Fitting a minibinder to a Listeria reductase

How can a small protein cover exposed hydrophobic side chains while also satisfying the charged ones around them? That is the problem at this site on cytochrome P-450:NADPH-P-450 reductase from Listeria, where a helix and neighbouring strands mix both kinds.

Target, possibly a single domain: MLDWKGVVLREEALRRAMLASDVSSLDRLLADDFVFVDHFGRKVTKQDDLEAHRQKVFQLHQLDIVAQDKRVVGGNVVTVSEVVLAGVADGESFTDRLVYTRIWRKDAENGWQVTSGQCTRIQ

Starting binder, 67 residues with two helices at the interface: QEEEDDDDEDFIEALRYMLQEFFRHFRRILAEAKGDPDAIRVILRYYYRKFQNFISLAFDFFFPPPQ

Backbone model:
């Protein structure tokens, strides 16, 4: 039986962890083989992501999911989330509207984790 | 059984947190509009979509699709 409920909870946990730059939670939510493609087309590994949060390369003060679709694909769950985010990077305020695509895989030990994702800027 | 009960409690707490955040932001940004009807229209559309998403999340949580 697919544990769809877990993904709903894990998506909210991820949102909060990103807002708080909560590296401990991000470490549990991201698979060790996690890879992400940002809206500039750059490849980001798990360690890159954790280090960016650890060093506070940016700080988010808003991360709103305004729409989210979910699909079961081969025992995994794919989420597509439209988000509005705002924060500060290098002393400069920013606001973006992005669509995140994430693939969630259930790990026997750690539960649902993100294995890969990307985001695209929308206007 | 134990896992399912814990998940339901976790969702209720998550929903409570999201609703508190929602109303705090909505109240603040609506006040910042200072009665401008064009700004109010944009704000209402935005927060209506967010609220619809909360309902959708609850449906997904309690009525997940079959595998």
């Amino acid at each position: 039986m697919l544990d769809w409920k877990g993904v709903v909870l894990r998506e909210e946990a991820l949102r909060r962890a990103m807002l708080a730059s909560d590296v401990s939670s991000l470490d549990r939510l991201l698979a060790d083989d996690f890879v992400f493609v940002d809206h500039f087309g750059r490849k980001v590994t798990k360690q890159d992501d954790l280090e960016a949060h650890r060093q506070k390369v940016f700080q988010l003060h808003q991360l709103d999911i305004v729409a989210q679709d979910k699909r079961v694909v081969g025992g995994n769950v794919v989420t597509v989330s439209e988000v509005v985010l705002a924060g500060v990077a290098d002393g400069e305020s920013f606001t973006d509207r992005l669509v995140y695509t994430r693939i969630w895989r259930k790990d026997a030990e750690n539960g649902w984790q993100v294995t890969s994702g990307q985001c695209t800027r929308i206007q | 059984q134990e896992e399912e009960d814990d998940d339901d409690e976790d969702f209720i707490e998550a929903l409570r947190y999201m609703l508190q955040e929602f109303f705090r932001h909505f109240r603040r940004i609506l006040a910042e509009a200072k009665g401008d009807p064009d700004a109010i229209r944009v704000i209402l559309r935005y927060y209506y979509r967010k609220f619809q998403n909360f309902i959708s999340l609850a449906f997904d949580f309690f009525f997940p699709p079959p595998q």

All structures and changes in binding here come from computation, not experiment. Each candidate carries substitutions in the binder and is compared with the parent sequence, the best design so far, which stays in place unless a candidate beats it.

1. What follows from Asp8Tyr, Phe11Tyr and Asn53Leu? Asp8 pairs with target Lys5, Phe11 rests on target Val8 and Leu9, and Asn53 hydrogen-bonds to the target backbone at Ile65 and Gln68. Result: The candidate comes out far behind in the prediction, with no reliable pose. Lost polar contacts may contribute, but no single substitution can be blamed.

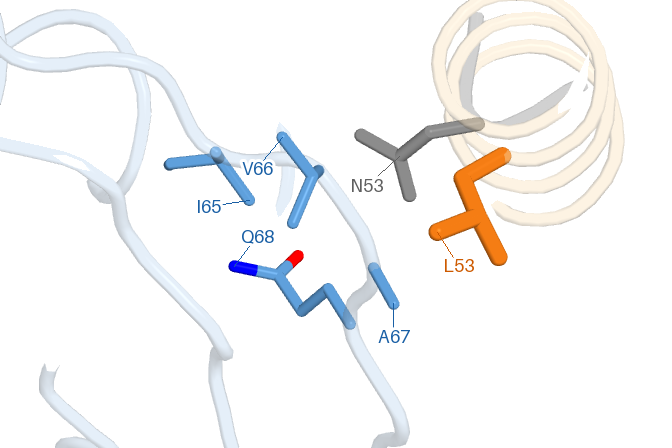
Asn53Leu overlaid on the parent's pose near target Ile65 to Gln68, with the old side chain gray, the new orange and target residues blue. Throughout, dashed lines are the polar contacts of just the one model drawn; a bond that most other predictions lack is treated as absent in the text.

2. How do Lys50Leu and Pro64Val fare? Lys50 forms a salt bridge with target Asp64, and Pro64 lies against target Trp4. Result: The prediction is essentially unchanged. Leu50 packs against target Asp64 and Val66, while Val64 only grazes the target. New packing may offset the lost bridge.

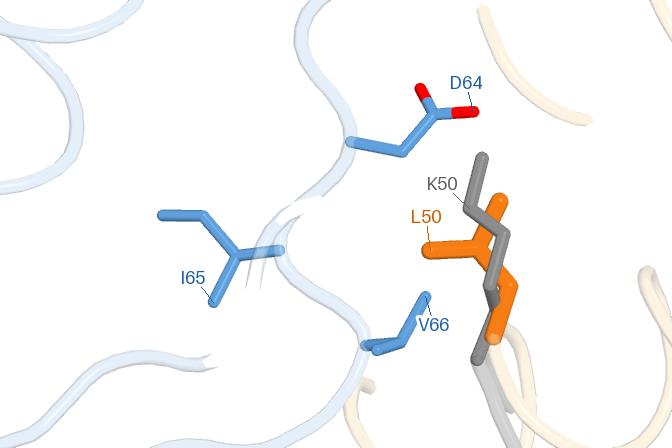
Lys50Leu beside target Asp64, Ile65 and Val66.

3. What does Phe11Trp do alone? Phe11, on the first helix, covers target Val8 and Leu9. Result: The predicted effect is strongly negative, and the binder finds no dependable placement. Tryptophan is also hydrophobic, so its larger double ring probably fits this spot poorly.

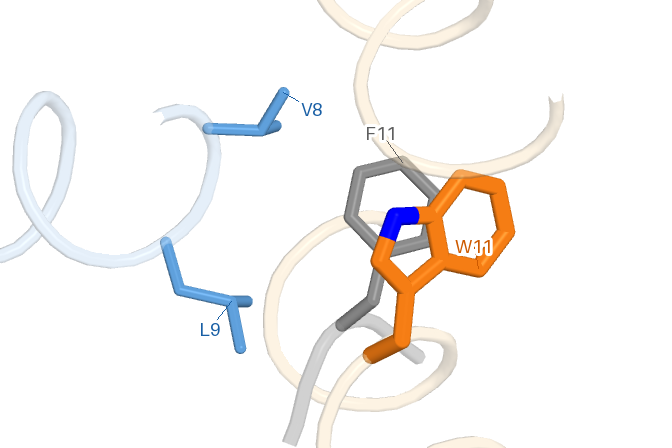
Phe11Trp overlaid on the parent's pose near target Val8 and Leu9.

4. What happens when Glu4Asp and Asp8Glu exchange acid lengths? Both original residues form salt bridges with target Lys5. Result: The predicted effect is neutral. Asp4 hardly reaches the lysine and Glu8 has no lasting contact, suggesting that these bridges contribute little.

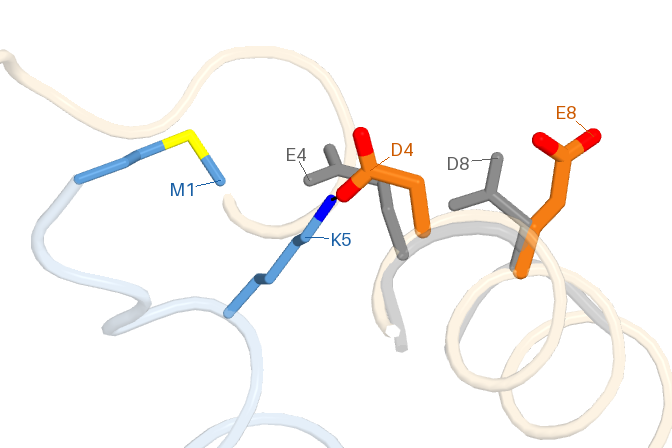
Glu4Asp and Asp8Glu near target Met1 and Lys5.

5. What about Glu3Leu with Glu21Lys? Glu3 sits near the like-charged target Asp3, and Glu21 pairs with target Arg15. Result: This candidate comes out behind in the prediction, its pose uncertain. A lysine facing arginine could cost more than removing the acid repulsion gains.

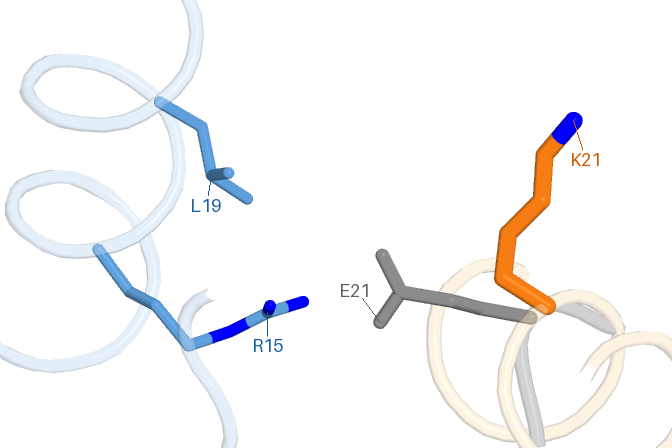
Glu21Lys overlaid on the parent's pose near target Arg15 and Leu19.

6. How does Asn53His fare by itself? From the second helix, Asn53 hydrogen-bonds to the target's strand backbone and touches its Val66 and Ala67. Result: The candidate comes out ahead in the prediction and becomes the parent sequence. His53 gives up those hydrogen bonds and packs against target Ile65 and Val66, so a flat ring seems to suit this surface.

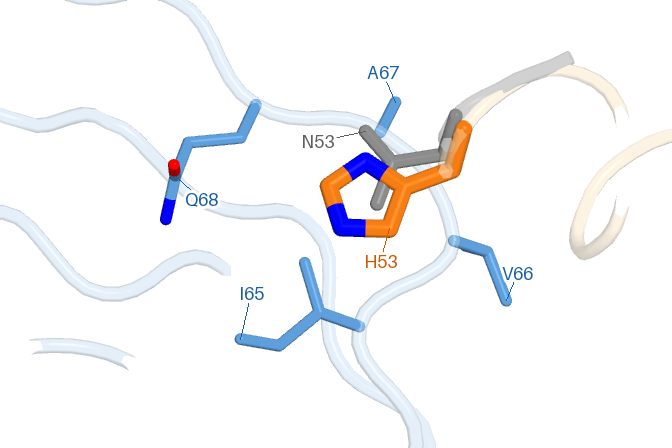
Asn53His beside target Ile65 to Gln68.

7. What comes of Phe11Ile and Asp60Asn? Phe11 covers target Val8 and Leu9, while Asp60 touches target Trp4 and pairs with target Lys70. Result: The prediction puts the candidate far behind, without a trustworthy pose. Losing either the ring or the charge could be responsible.

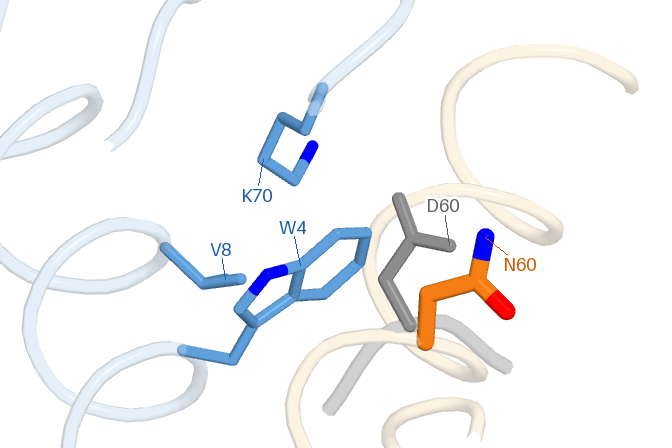
Asp60Asn overlaid on the parent's pose near target Trp4, Val8 and Lys70.

8. Where do Asp10Ile, His53Trp and Phe61Asp lead? Asp10 touches target Leu9, His53 lies on target Ile65 and Val66, and Phe61 covers target Lys5, Val8 and Leu9. Result: The predicted effect is heavily negative, and no clear pose emerges. An acid on the hydrophobic patch is one plausible cause; the tryptophan cannot be judged separately.

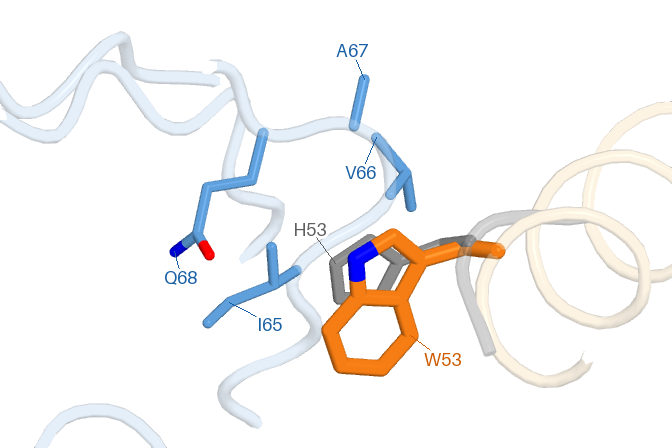
His53Trp overlaid on the parent's pose near target Ile65 to Gln68.

9. How do Glu4Arg, Ala14Asp and Gln67Leu fare? The old residues only brush the target: Glu4 at Lys5, Ala14 at Glu12 and Arg16, and Gln67 around Trp4. Result: The candidate falls far behind in the prediction and cannot be placed reliably. Arg4 near target Lys5, or Asp14 near target Glu12, may introduce repulsion.

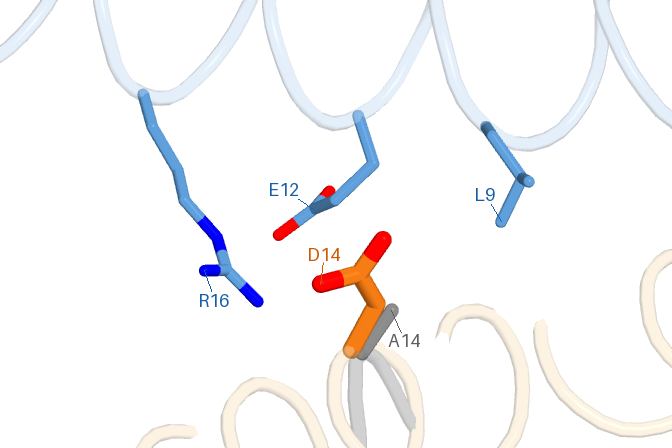
Ala14Asp overlaid on the parent's pose near target Leu9, Glu12 and Arg16.

10. What follows from Glu3Asp, Arg49Phe and Phe61Tyr? Glu3 has no stable contact, Arg49 pairs with target Glu82 near target Arg97, and Phe61 covers target Val8 and Leu9. Result: A large negative effect is predicted, with an uncertain pose. The lost salt bridge or a hydroxyl at the hydrophobic patch might explain it.

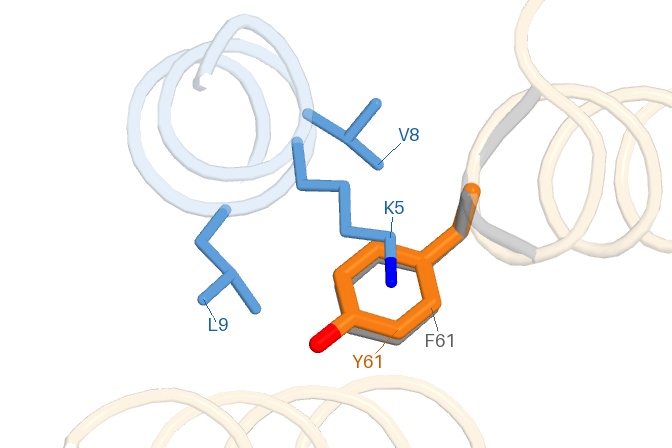
Phe61Tyr near target Lys5, Val8 and Leu9.

11. What do Glu4Leu, Tyr17Val and Glu21Phe bring? Glu4 skims target Lys5, Tyr17 leans on target Arg16, and Glu21 pairs with target Arg15. Result: The candidate trails far behind in the prediction, lacking a credible pose. Nonpolar replacements are probably poor partners for these charged residues.

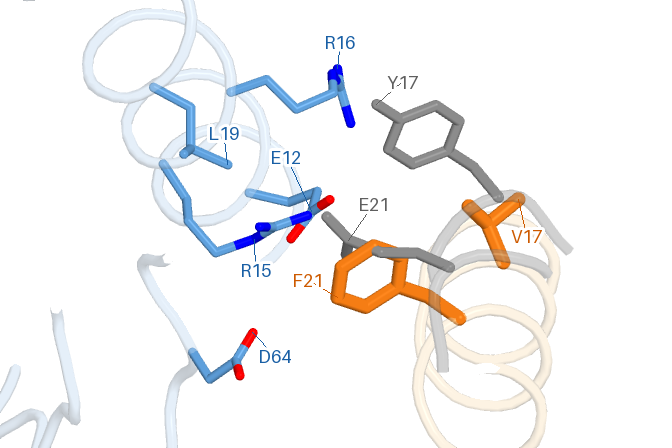
Glu21Phe and Tyr17Val near target Glu12, Arg15 and Arg16.

12. What does Asp10Ile do alone? Asp10 touches the hydrophobic target Leu9. Result: The predicted effect is sharply negative, leaving no settled pose. The contacts do not explain this, since isoleucine looks a natural partner for leucine. This substitution alone might also account for candidate 8.

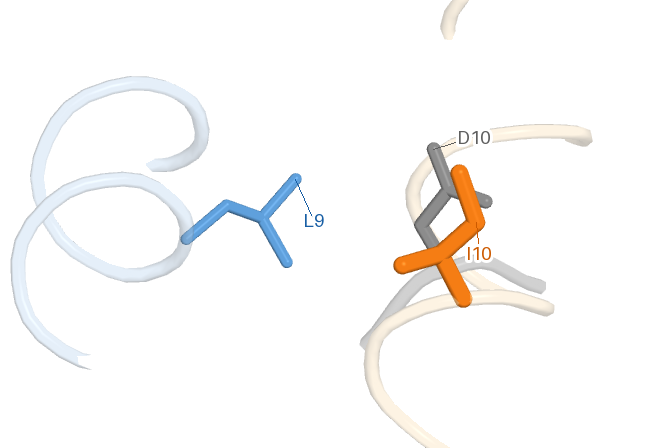
Asp10Ile near target Leu9.

13. How about Met18Lys, Lys50Pro and Gln67Lys? Met18 rests against target Glu12, Lys50 pairs with target Asp64, and Gln67 grazes the target around Trp4. Result: In the prediction the candidate is far behind, and its placement is doubtful. Proline lacks a backbone hydrogen-bond donor and may disrupt the second helix.

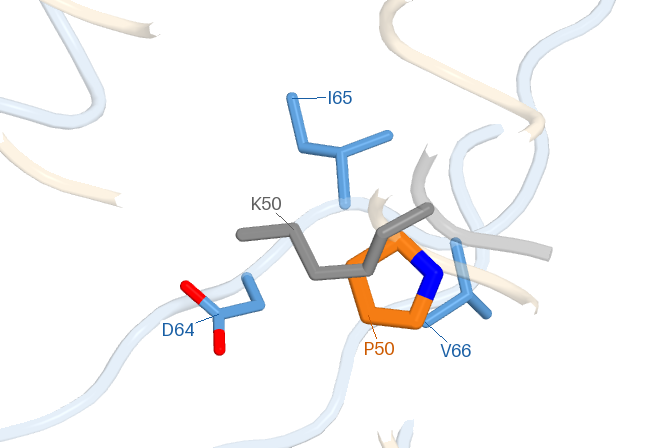
Lys50Pro near target Asp64, Ile65 and Val66.

14. What comes of Phe11Thr with Lys50His? Phe11 covers target Val8 and Leu9, and Lys50 bridges to target Asp64. Result: The predicted effect is strongly negative, with no convincing pose. Small, polar threonine would likely leave the patch exposed, though histidine may share the blame.

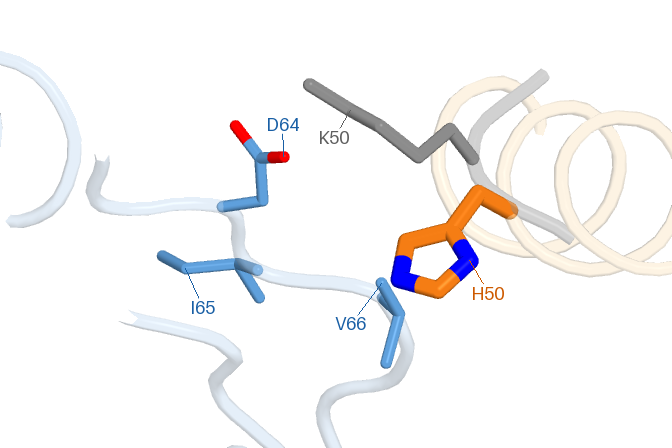
Lys50His overlaid on the parent's pose near target Asp64, Ile65 and Val66.

15. Where do His53Tyr, Asp60Glu and Pro66Gly lead? His53 lies on target Ile65 and Val66, Asp60 meets target Trp4 and Lys70, and Pro66 has no regular partner. Result: The predicted effect is positive, and all three pass into the parent sequence. Tyr53 extends the packing to target Ala67, Glu60 keeps the Lys70 bridge and adds a hydrogen bond to Trp4, and binder Leu57 now meets target Val8. Longer reach may help, but the contributions cannot be separated.

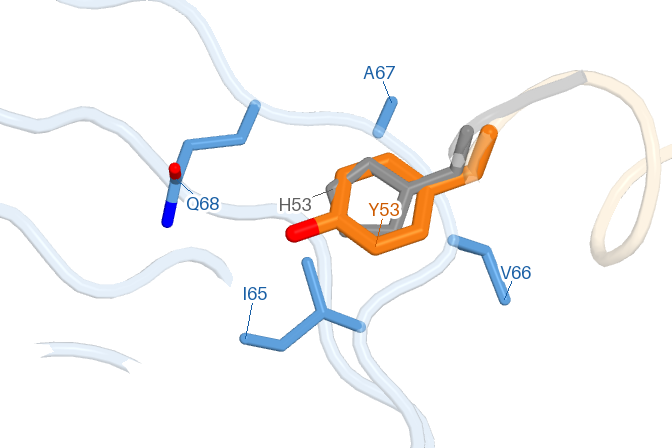
His53Tyr beside target Ile65 to Gln68.

16. How do Phe11Tyr, Arg49Ala and Leu57Asp fare? Phe11 covers target Val8 and Leu9, Arg49 pairs with target Glu82, and Leu57 touches target Val8. Result: The candidate comes out behind in the prediction. Tyr11 keeps the packing, Ala49 loses contact, and Asp57 trades Val8 for a salt bridge with target Lys70. Binder Phe61 also loses target Leu9, so the new bridge apparently cannot repay the losses.

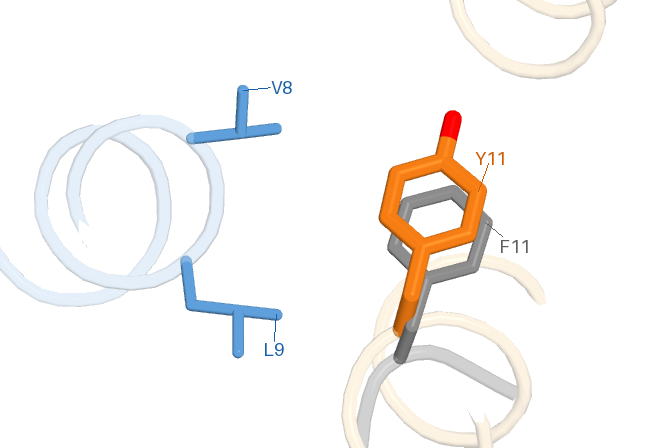
Phe11Tyr beside target Val8 and Leu9.

17. What about Asp10Glu, Phe11Trp and Glu13Tyr? Asp10 and Phe11 both meet target Leu9, while Glu13 brushes target Arg16. Result: The prediction leaves this candidate far behind, with no reliable pose. Tryptophan is the likely culprit, given its effect alone in candidate 3.

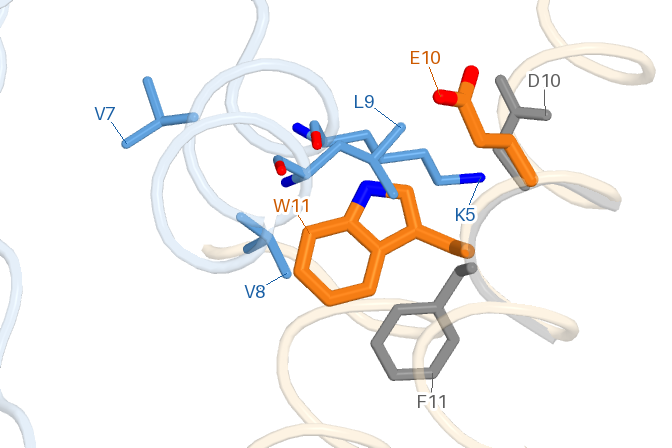
Phe11Trp and Asp10Glu overlaid on the parent's pose near target Lys5, Val8 and Leu9.

18. What follows from Asp7Gln and Phe59Tyr? Asp7 touches target Lys5 and Leu9 close to the like-charged target Asp3; Phe59 makes no lasting contact. Result: The candidate comes out ahead in the prediction, and both substitutions are kept. Gln7 hydrogen-bonds to Asp3 and still touches Leu9, while Tyr59 gains no partner. Turning repulsion into a hydrogen bond is the likelier explanation.

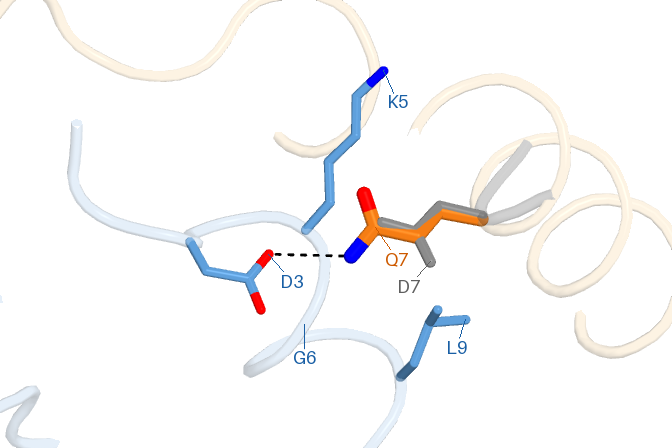
Asp7Gln near target Asp3, Lys5 and Leu9.

19. What do His25Arg, Lys50Leu and Gln67Asn bring? His25 grazes target His61 and Gln62, Lys50 touches target Asp64 and hydrogen-bonds to the target's Ile65 backbone, and Gln67 skims target Met1. Result: The predicted effect is positive, and all three are retained. Arg25 forms a salt bridge with Asp64, Leu50 packs against that same residue, and Asn67 stays peripheral. Binder Tyr46 gains a hydrogen bond to Gln62, while binder Glu21 loses target Arg15. Arginine may supply the charge that leucine lacks, although neither is tested alone.

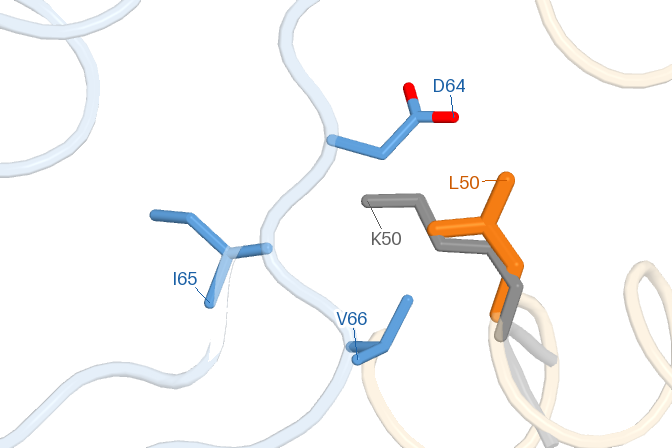
Lys50Leu beside target Asp64, Ile65 and Val66.

Candidate 19 is the best design overall, far ahead of the start in the prediction and with a confidently modelled interface.

Final sequence: QEEEDDQDEDFIEALRYMLQEFFRRFRRILAEAKGDPDAIRVILRYYYRLFQYFISLAYEFFFPPGN

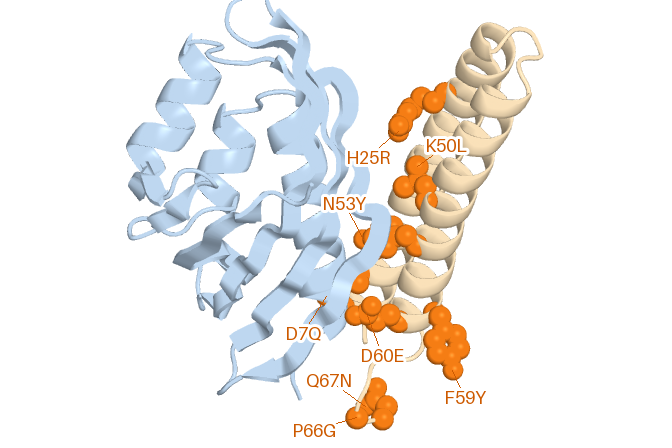
The final complex, with the target pale blue, the binder pale orange and side chains that differ from the start as orange spheres.

What does this target want? The predictions favor hydrophobic cover for its Val8 and Leu9, supplied by binder Phe11 and Phe61 with help from Leu57. On the target's strands they favor histidine or tyrosine at binder position 53, over Ile65 and Val66. Binder Tyr46 adds packing and hydrogen bonds nearby, and binder Pro64 and Pro65 rest on target Trp4, though their separate worth is untested.

Around this core, the favored designs match polar partners: binder Arg25 with target Asp64, binder Arg49 with target Glu82, binder Glu60 with target Lys70, and neutral binder Gln7 with target Asp3. Leucine serves at binder position 50, whereas the salt bridges to target Lys5 appear dispensable.

The predictions argue most directly against Phe11Trp and Asp10Ile, each very costly alone. Less certainly, because these come in combinations, they discourage other replacements of Phe11 or Phe61, removing Arg49, placing acids against the hydrophobic patch, introducing like-charge pairs and putting proline inside the second helix.